A tryptophan on one helix of the target, a bacterial CHAT domain-containing protein, lay beneath both the framework and CDR2 of the starting nanobody. Every structure and outcome described here came from computational prediction, and none was measured at the bench.

The target sequence was: MEKKGGKGLKPLLAFGNPFLGDESLSLPYAEIEVERIQKRIEKASVFLKLDATETKAKELLNSYDIVHFATHGHFAEEDPVNSSLLLAPDNRDDGRLSALEIFKLHFKGRAVILSACKTALGKSSTGSEIIGLNRSFLYAGSPSVVSTLWSIDDKVTADFMDDFYTQIKGGKGIAHSLKQAQVDMIKRKYEPYYWAPFILTGRY

The starting nanobody was: QVQLQESGGGLVQAGGSLRLSCAASGSISSILVMTWYRQAPGKQREWVATMLIDGIITYASSVEGRFTLSRDNAKNTVYLQMNSLKPEDTAVYYCNLIQFGKQYWGQGTQVTVSS

Predicted complex (target, then binder):
Amino acid sequence: MEKKGGKGLKPLLAFGNPFLGDESLSLPYAEIEVERIQKRIEKASVFLKLDATETKAKELLNSYDIVHFATHGHFAEEDPVNSSLLLAPDNRDDGRLSALEIFKLHFKGRAVILSACKTALGKSSTGSEIIGLNRSFLYAGSPSVVSTLWSIDDKVTADFMDDFYTQIKGGKGIAHSLKQAQVDMIKRKYEPYYWAPFILTGRY
Amino acid sequence: QVQLQESGGGLVQAGGSLRLSCAASGSISSILVMTWYRQAPGKQREWVATMLIDGIITYASSVEGRFTLSRDNAKNTVYLQMNSLKPEDTAVYYCNLIQFGKQYWGQGTQVTVSS
Repeated sequence: MEKKGGKGLKPLLAFGNPFLGDESLSLPYAEIEVERIQKRIEKASVFLKLDATETKAKELLNSYDIVHFATHGHFAEEDPVNSSLLLAPDNRDDGRLSALEIFKLHFKGRAVILSACKTALGKSSTGSEIIGLNRSFLYAGSPSVVSTLWSIDDKVTADFMDDFYTQIKGGKGIAHSLKQAQVDMIKRKYEPYYWAPFILTGRY
Repeated sequence: QVQLQESGGGLVQAGGSLRLSCAASGSISSILVMTWYRQAPGKQREWVATMLIDGIITYASSVEGRFTLSRDNAKNTVYLQMNSLKPEDTAVYYCNLIQFGKQYWGQGTQVTVSS
């Protein structure tokens, strides 16, 4: 039986396929990914498209045990503190949840899950900006950050996350759940390109 | 760009050992994944072993306990120590490197295990 982690916290907050002002940036499988999570995790709070705002992320993040982002990243190689997760804008926030803004947040749960694709908005990522975003969430108080080092097929990512959250529903910890999802990919004969990019930063 | 050079293949009798090397040159990042594959004539390419960025190594079940993957960071080289070789290990062995989502392949080195 899992011990209490994050007393008084809701179990999961997920943002999927935020509307970024351009339909060509839509991530249909990110939406499917998050909808599957909602079916697996009882009482998950899910925000999609226009509702998946930066404002909601900043307001709600400290009330949840696990926070999941399924969206694009914007990588600012020349200005790394402005590397960001892309969320929907509104009248209060521009939709770019930057590493600098994340440093100022207070996270009380046990994990942040970054299912972020490479940006379609700028230069190709070197991968170091994702590691920087990981560190900003650790500084904000997340014991564990799960992320990807490079983009793979969105359908494969959604399948991986479904396997991961199946373990979470079964009461397993973050590190165990990540390892088991990787093992399941290996059993299904996926090559390392598809399972090797998923990493855990922080505590196990 | 990245180039990979395999070496160390050859003919060996069953039960013997070989050590394969894969030397990487060019723009090599510390954030990379190295994999060995093999392909026997008329068969599909088979995954053998992978070294992840955190140093964790995963082996295919067919080689676990017999093969050992290691790395010399100073030389940007990975080694595949192959012990207790069997005729079914006969294949061309390919080195693969992934960094920043891009894959690079060597040209392969032949390993032949005779009875």

Numbering runs sequentially along each chain, without an antibody scheme. That tryptophan, target Trp195, met the binder's Trp47, Thr50 and Leu52. A second target tryptophan, Trp150, met binder Val33 and Ile98, while target Glu191 formed a salt bridge with framework Arg45. Each variant was made from the best design so far, called the reference, and compared with it.

Gly101Glu, in CDR3, greatly reduced predicted binding. The glycine had just grazed target Trp150 and Tyr193, and with glutamate the complex could not be modelled reliably. There may have been little room for a charged side chain beside those rings.

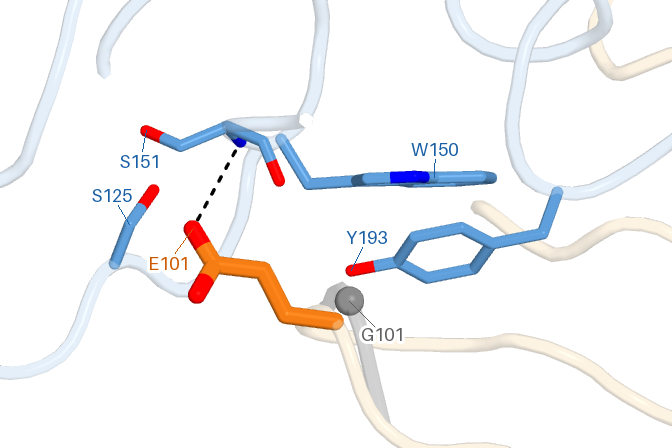
Gly101Glu is shown near target Trp150 and Tyr193, with the old residue in gray, the new one in orange and target residues in blue. Only one of the repeated predictions is pictured each time, with dashes for its possible hydrogen bonds; the text goes by what most predictions agree on, which may be fewer bonds.

Ile31Leu, in CDR1, improved predicted binding and became the reference. Isoleucine had packed against target Ile131 and Leu149, whereas leucine touched them only lightly. Both side chains suit such a nonpolar patch, and the contacts did not explain the gain.

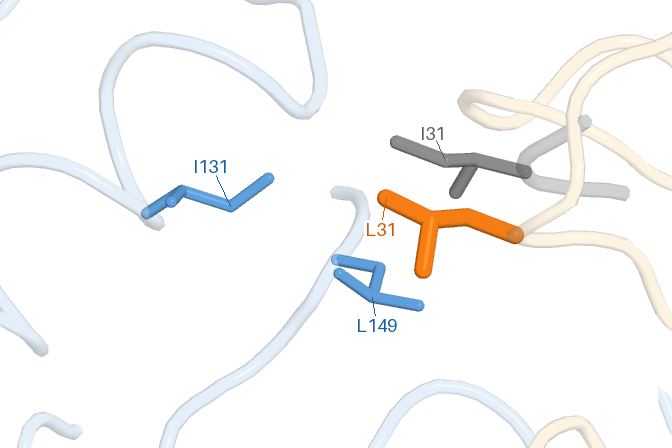
Ile31Leu is shown beside target Ile131 and Leu149.

Val33Ile, also in CDR1, was predicted to be strongly deleterious. Valine had sat against target Trp150 and Ala196, and adding a single carbon left no dependable binding mode. This suggested a space that valine already filled.

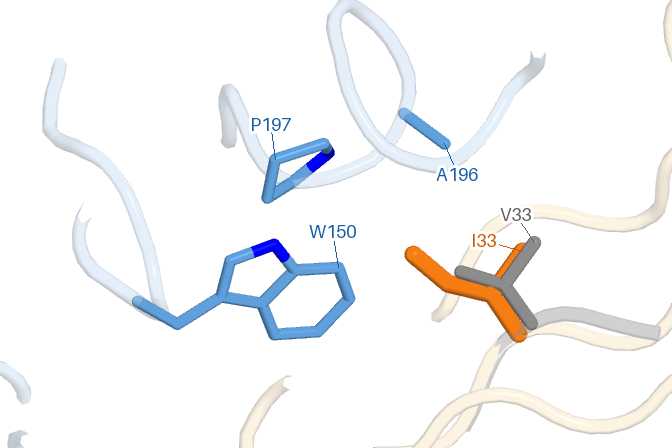
Val33Ile is shown with target Trp150, Ala196 and Pro197.

With Gly101Ser, predicted binding fell sharply. The light contact with target Trp150 and Tyr193 gave way to an uncertain complex. Serine is small and neutral, so glutamate's charge could not be the whole story; the loop probably needed either glycine's backbone freedom or its lack of a side chain.

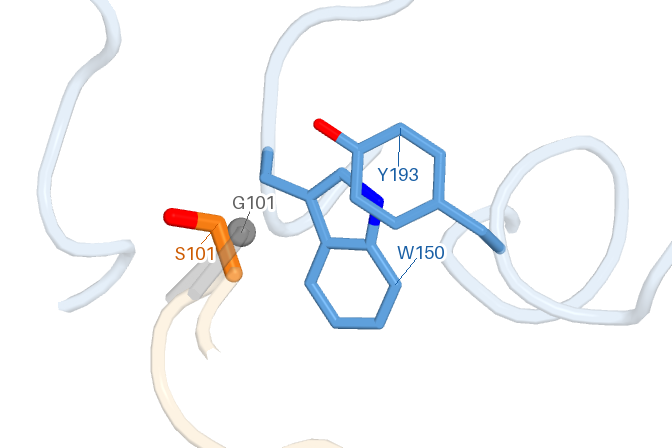
Gly101Ser is shown next to target Trp150 and Tyr193.

Ile98Trp, in CDR3, reduced predicted binding by a wide margin. Isoleucine had packed on target Trp150 and Tyr193, but the tryptophan variant found no convincing placement. An indole can pair well with aromatic neighbours, though here it was probably too bulky.

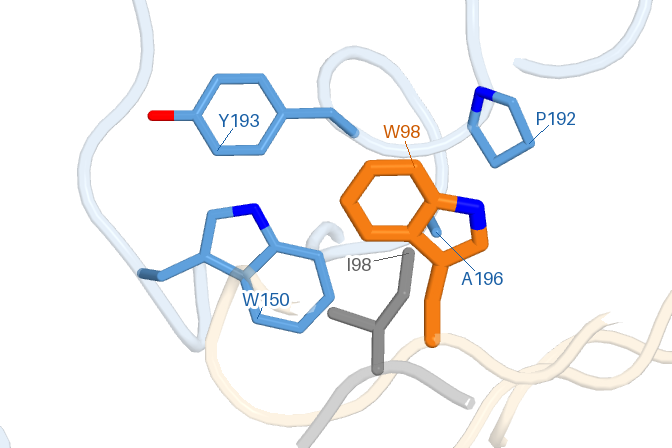
Ile98Trp is shown among target Trp150, Pro192, Tyr193 and Ala196.

Val33Tyr was predicted to be highly deleterious. It put a large ring with a polar tip where valine had met target Trp150 and Ala196, and no reliable complex emerged, again consistent with crowding.

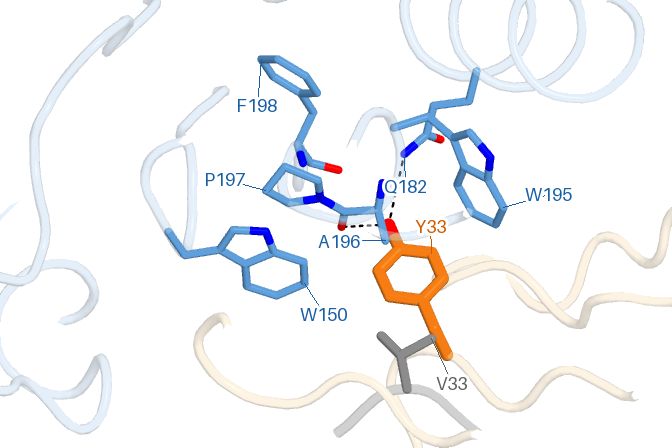
Val33Tyr is shown with target Trp150, Trp195, Ala196 and their neighbours.

Val33Met also left predicted binding much reduced. Methionine is nonpolar and flexible, yet exchanging it for valine against target Trp150 and Ala196 made the docking uncertain. Greater size was the feature it shared with isoleucine and tyrosine, and thus the likeliest cause.

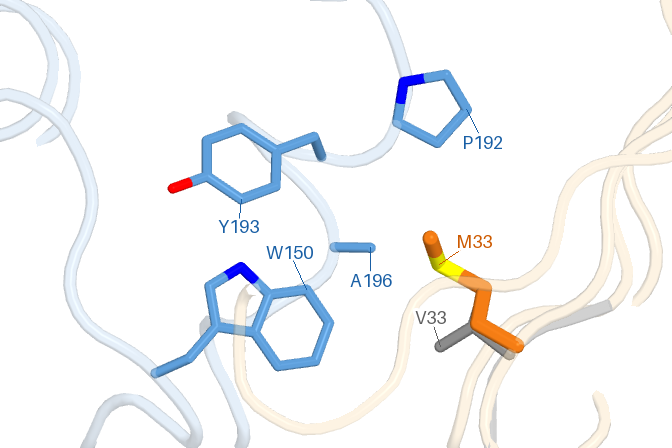
Val33Met is shown near target Trp150, Pro192, Tyr193 and Ala196.

Val33Phe, Thr35Asp, Leu52Asn and Ile53Tyr together greatly reduced predicted binding, and the nanobody could not be placed with confidence. Besides enlarging residue 33, the set put a charge where Thr35 had brushed target Pro192, an amide where Leu52 had covered target Trp195 and Ala196, and a ring where Ile53 had met target Leu149. Phe33 fitted the earlier pattern, but the blame could not be apportioned.

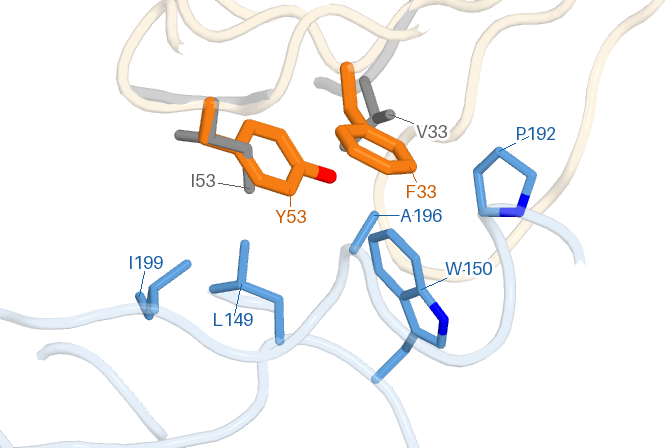
Ile53Tyr and Val33Phe are laid onto the earlier design's pose, near target Leu149, Trp150 and Ala196.

Thr58Phe, in CDR2, greatly improved predicted binding and was carried forward. Threonine had only skimmed target Ile186 and Trp195. Phenylalanine packed against both and reached target Lys179, Gln182 and Val183, apparently covering a helical surface that threonine was too short to use. Lysine and glutamine can contribute to such a patch through the carbon portions of their side chains. Elsewhere, binder Tyr37 gained a hydrogen bond to target Glu191, while Thr50 lost its packing on target Pro192 and Leu52 its packing on Trp195.

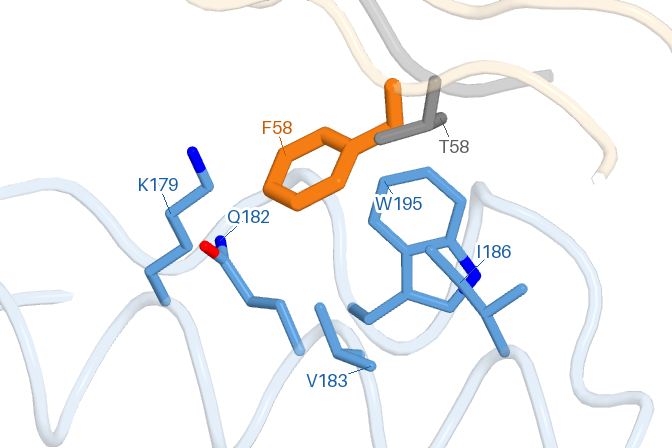
Thr58Phe is shown with target Lys179, Gln182, Val183, Ile186 and Trp195.

The combination of Ile53Asn, Phe58Ile, Gly101Ile and Gln103Tyr was predicted to be strongly deleterious. No trustworthy complex was obtained. It removed the ring at 58, made residue 53 polar beside target Leu149 and Ile199, and added bulk at 101 and 103 near target Tyr193. Losing Phe58 or Gly101 was a plausible cause, though no replacement was isolated.

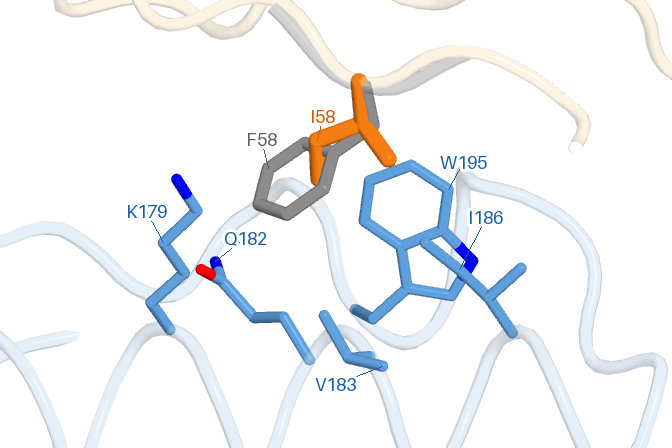
Phe58Ile is laid onto the earlier design's pose, among target Lys179, Gln182, Val183, Ile186 and Trp195.

Ile53Tyr alone left predicted binding essentially unchanged, and the reference stood. Tyrosine packed on target Leu149 and Ile199 just as isoleucine had, suggesting room for a ring but no reward for it. Binder Leu31, Thr35 and Phe100 picked up packing on target Leu149, Pro192 and Ser125, respectively, while Tyr37 lost its hydrogen bond to Glu191.

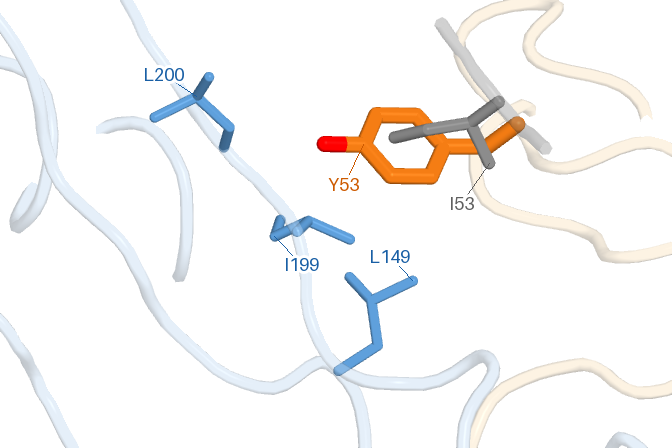
Ile53Tyr is shown beside target Leu149, Ile199 and Leu200.

Lys102Arg, in CDR3, was predicted to be neutral and was not kept. Neither side chain made a lasting contact with the target, so exchanging one positive charge for another presumably had little to act on.

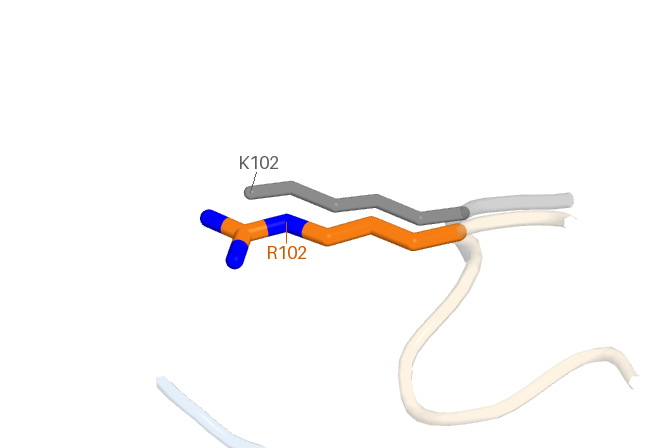
Lys102Arg is shown with no target residue close enough to be drawn.

Phe100Thr made no real difference to predicted binding, so phenylalanine stayed. The ring had rested on target Thr126, whereas threonine only brushed target Ser125 and Trp150. The aromatic contact with this polar loop therefore seemed dispensable.

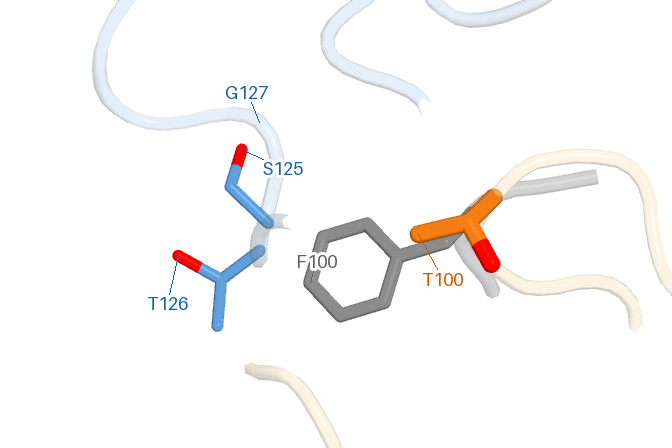
Phe100Thr is shown against target Ser125, Thr126 and Gly127.

Thr50Ile, in CDR2, markedly reduced predicted binding. Isoleucine kept threonine's packing on target Trp195 and added Pro192, but binder Phe58 lost its contact with target Gln182. The larger residue may have disturbed the seating of the nearby ring, although so modest a shift did not fully account for the loss.

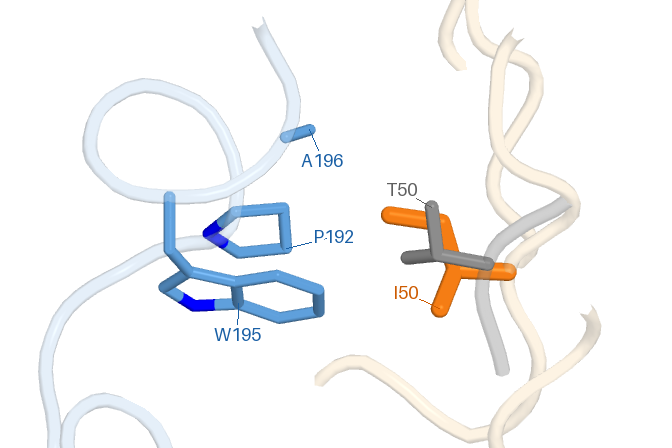
Thr50Ile is shown with target Pro192, Trp195 and Ala196.

Leu31Tyr, Leu52Asp, Ile56Tyr and Ile98Tyr were jointly predicted to be very deleterious. Tyr31 kept target Ile131 and traded Gly127 for Leu149 and Ile199. Asp52 stayed on target Ala196 and hydrogen-bonded to Gln182, Tyr56 lost isoleucine's faint contact with target Tyr204, and Tyr98 retained Trp150 and Tyr193. Binder Ile53 also gained packing on target Pro197, and binder Asp54 reached target Ile199 and the backbone of Leu200. These new contacts did not explain the result; burying a charge at 52 or crowding position 98 may have outweighed them.

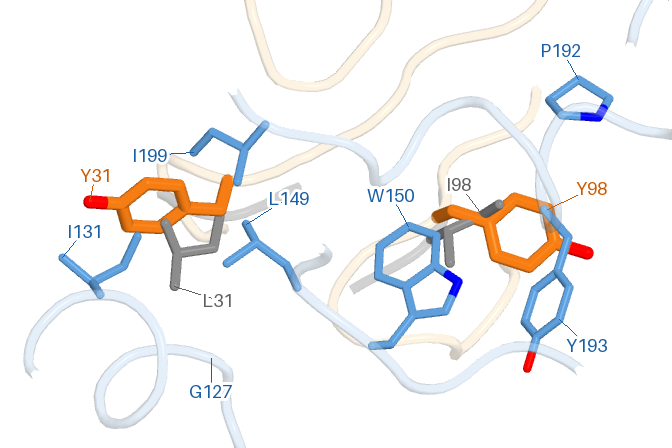
Leu31Tyr and Ile98Tyr are shown with target Ile131, Leu149, Trp150, Tyr193 and their neighbours.

With Leu32Ala, Ile56Leu, Phe58Thr and Lys102Gly, predicted binding was heavily reduced. The docking became unreliable. Leu32 and Lys102 had made no persistent target contact, and Ile56 had only grazed target Tyr204. Stripping the Phe58 ring from its helical patch was the obvious suspect, but the other replacements might have altered the loops.

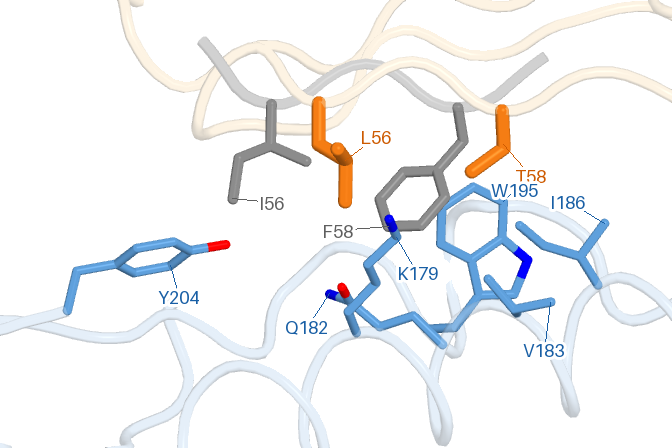
Phe58Thr and Ile56Leu are laid onto the earlier design's pose, near target Gln182, Ile186, Trp195 and Tyr204.

Ser29Gly, Ile53Val, Asp54Ser and Phe100Ala together improved predicted binding and gave a new reference. Gly29 came lightly against target Thr126, which serine had not steadily touched. Val53 kept target Leu149 but gave up Ile199, and Ser54 merely brushed target Tyr204, to which aspartate had been hydrogen-bonded. Ala100 still packed on Thr126, now joined by binder Gln99. Smaller side chains may have let the loops settle better, but none could be credited individually.

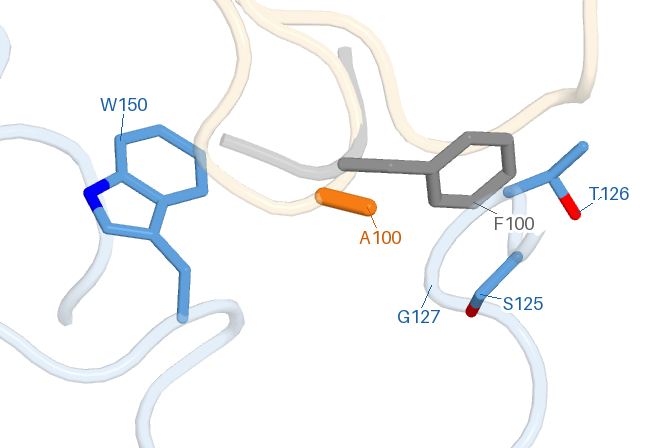
Phe100Ala is shown near target Ser125, Thr126, Gly127 and Trp150.

Gln99Asn, in CDR3, proved neutral for predicted binding and was not adopted. The shorter amide kept glutamine's packing on target Thr126 and added a hydrogen bond to its backbone. Binder Ala100 gained target Ser125 while binder Gln103 lost target Tyr193, so the changes may simply have cancelled.

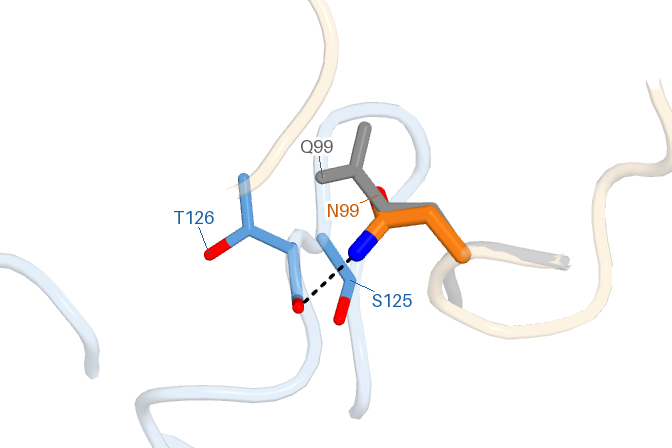
Gln99Asn is shown beside target Ser125 and Thr126.

The best design overall carried Ser29Gly, Ile31Leu, Ile53Val, Asp54Ser, Thr58Phe and Phe100Ala. Its interface was modelled with confidence, and its predicted binding was greatly improved over the start.

Its sequence was: QVQLQESGGGLVQAGGSLRLSCAASGSIGSLLVMTWYRQAPGKQREWVATMLVSGIIFYASSVEGRFTLSRDNAKNTVYLQMNSLKPEDTAVYYCNLIQAGKQYWGQGTQVTVSS

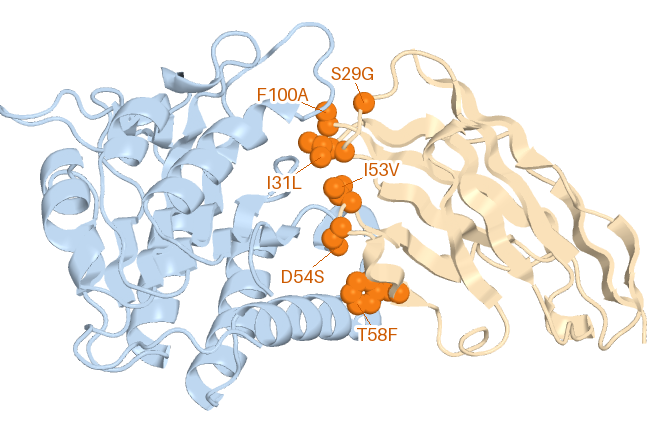
The whole final complex is shown with the target in pale blue, the binder in pale orange and the side chains that differ from the start as orange spheres.

Above all, the predictions favored covering the target's helical surface around Trp195. That meant phenylalanine at binder position 58 against Lys179, Gln182, Val183, Ile186 and Trp195, alongside binder Trp47 and the small Thr50, with Tyr37 hydrogen-bonding to target Glu191. Around target Trp150, Tyr193 and Ala196, they favored compact aliphatic side chains, namely the binder's Val33, Ile98 and Leu52, with glycine at 101. The patch at target Ile131 and Leu149 suited leucine at 31 and accepted nonpolar or aromatic residues of varied size at 53, while the loop at target Thr126 needed no ring at 100.

The changes to avoid were anything larger than valine at 33, any side chain at 101, tryptophan at 98, isoleucine at 50 and, on evidence from combined replacements, loss of the ring at 58 or a polar residue at 52. Added bulk paid off in these models where a short side chain left nonpolar target surface uncovered, and it tended to be costly in the close packing around Trp150.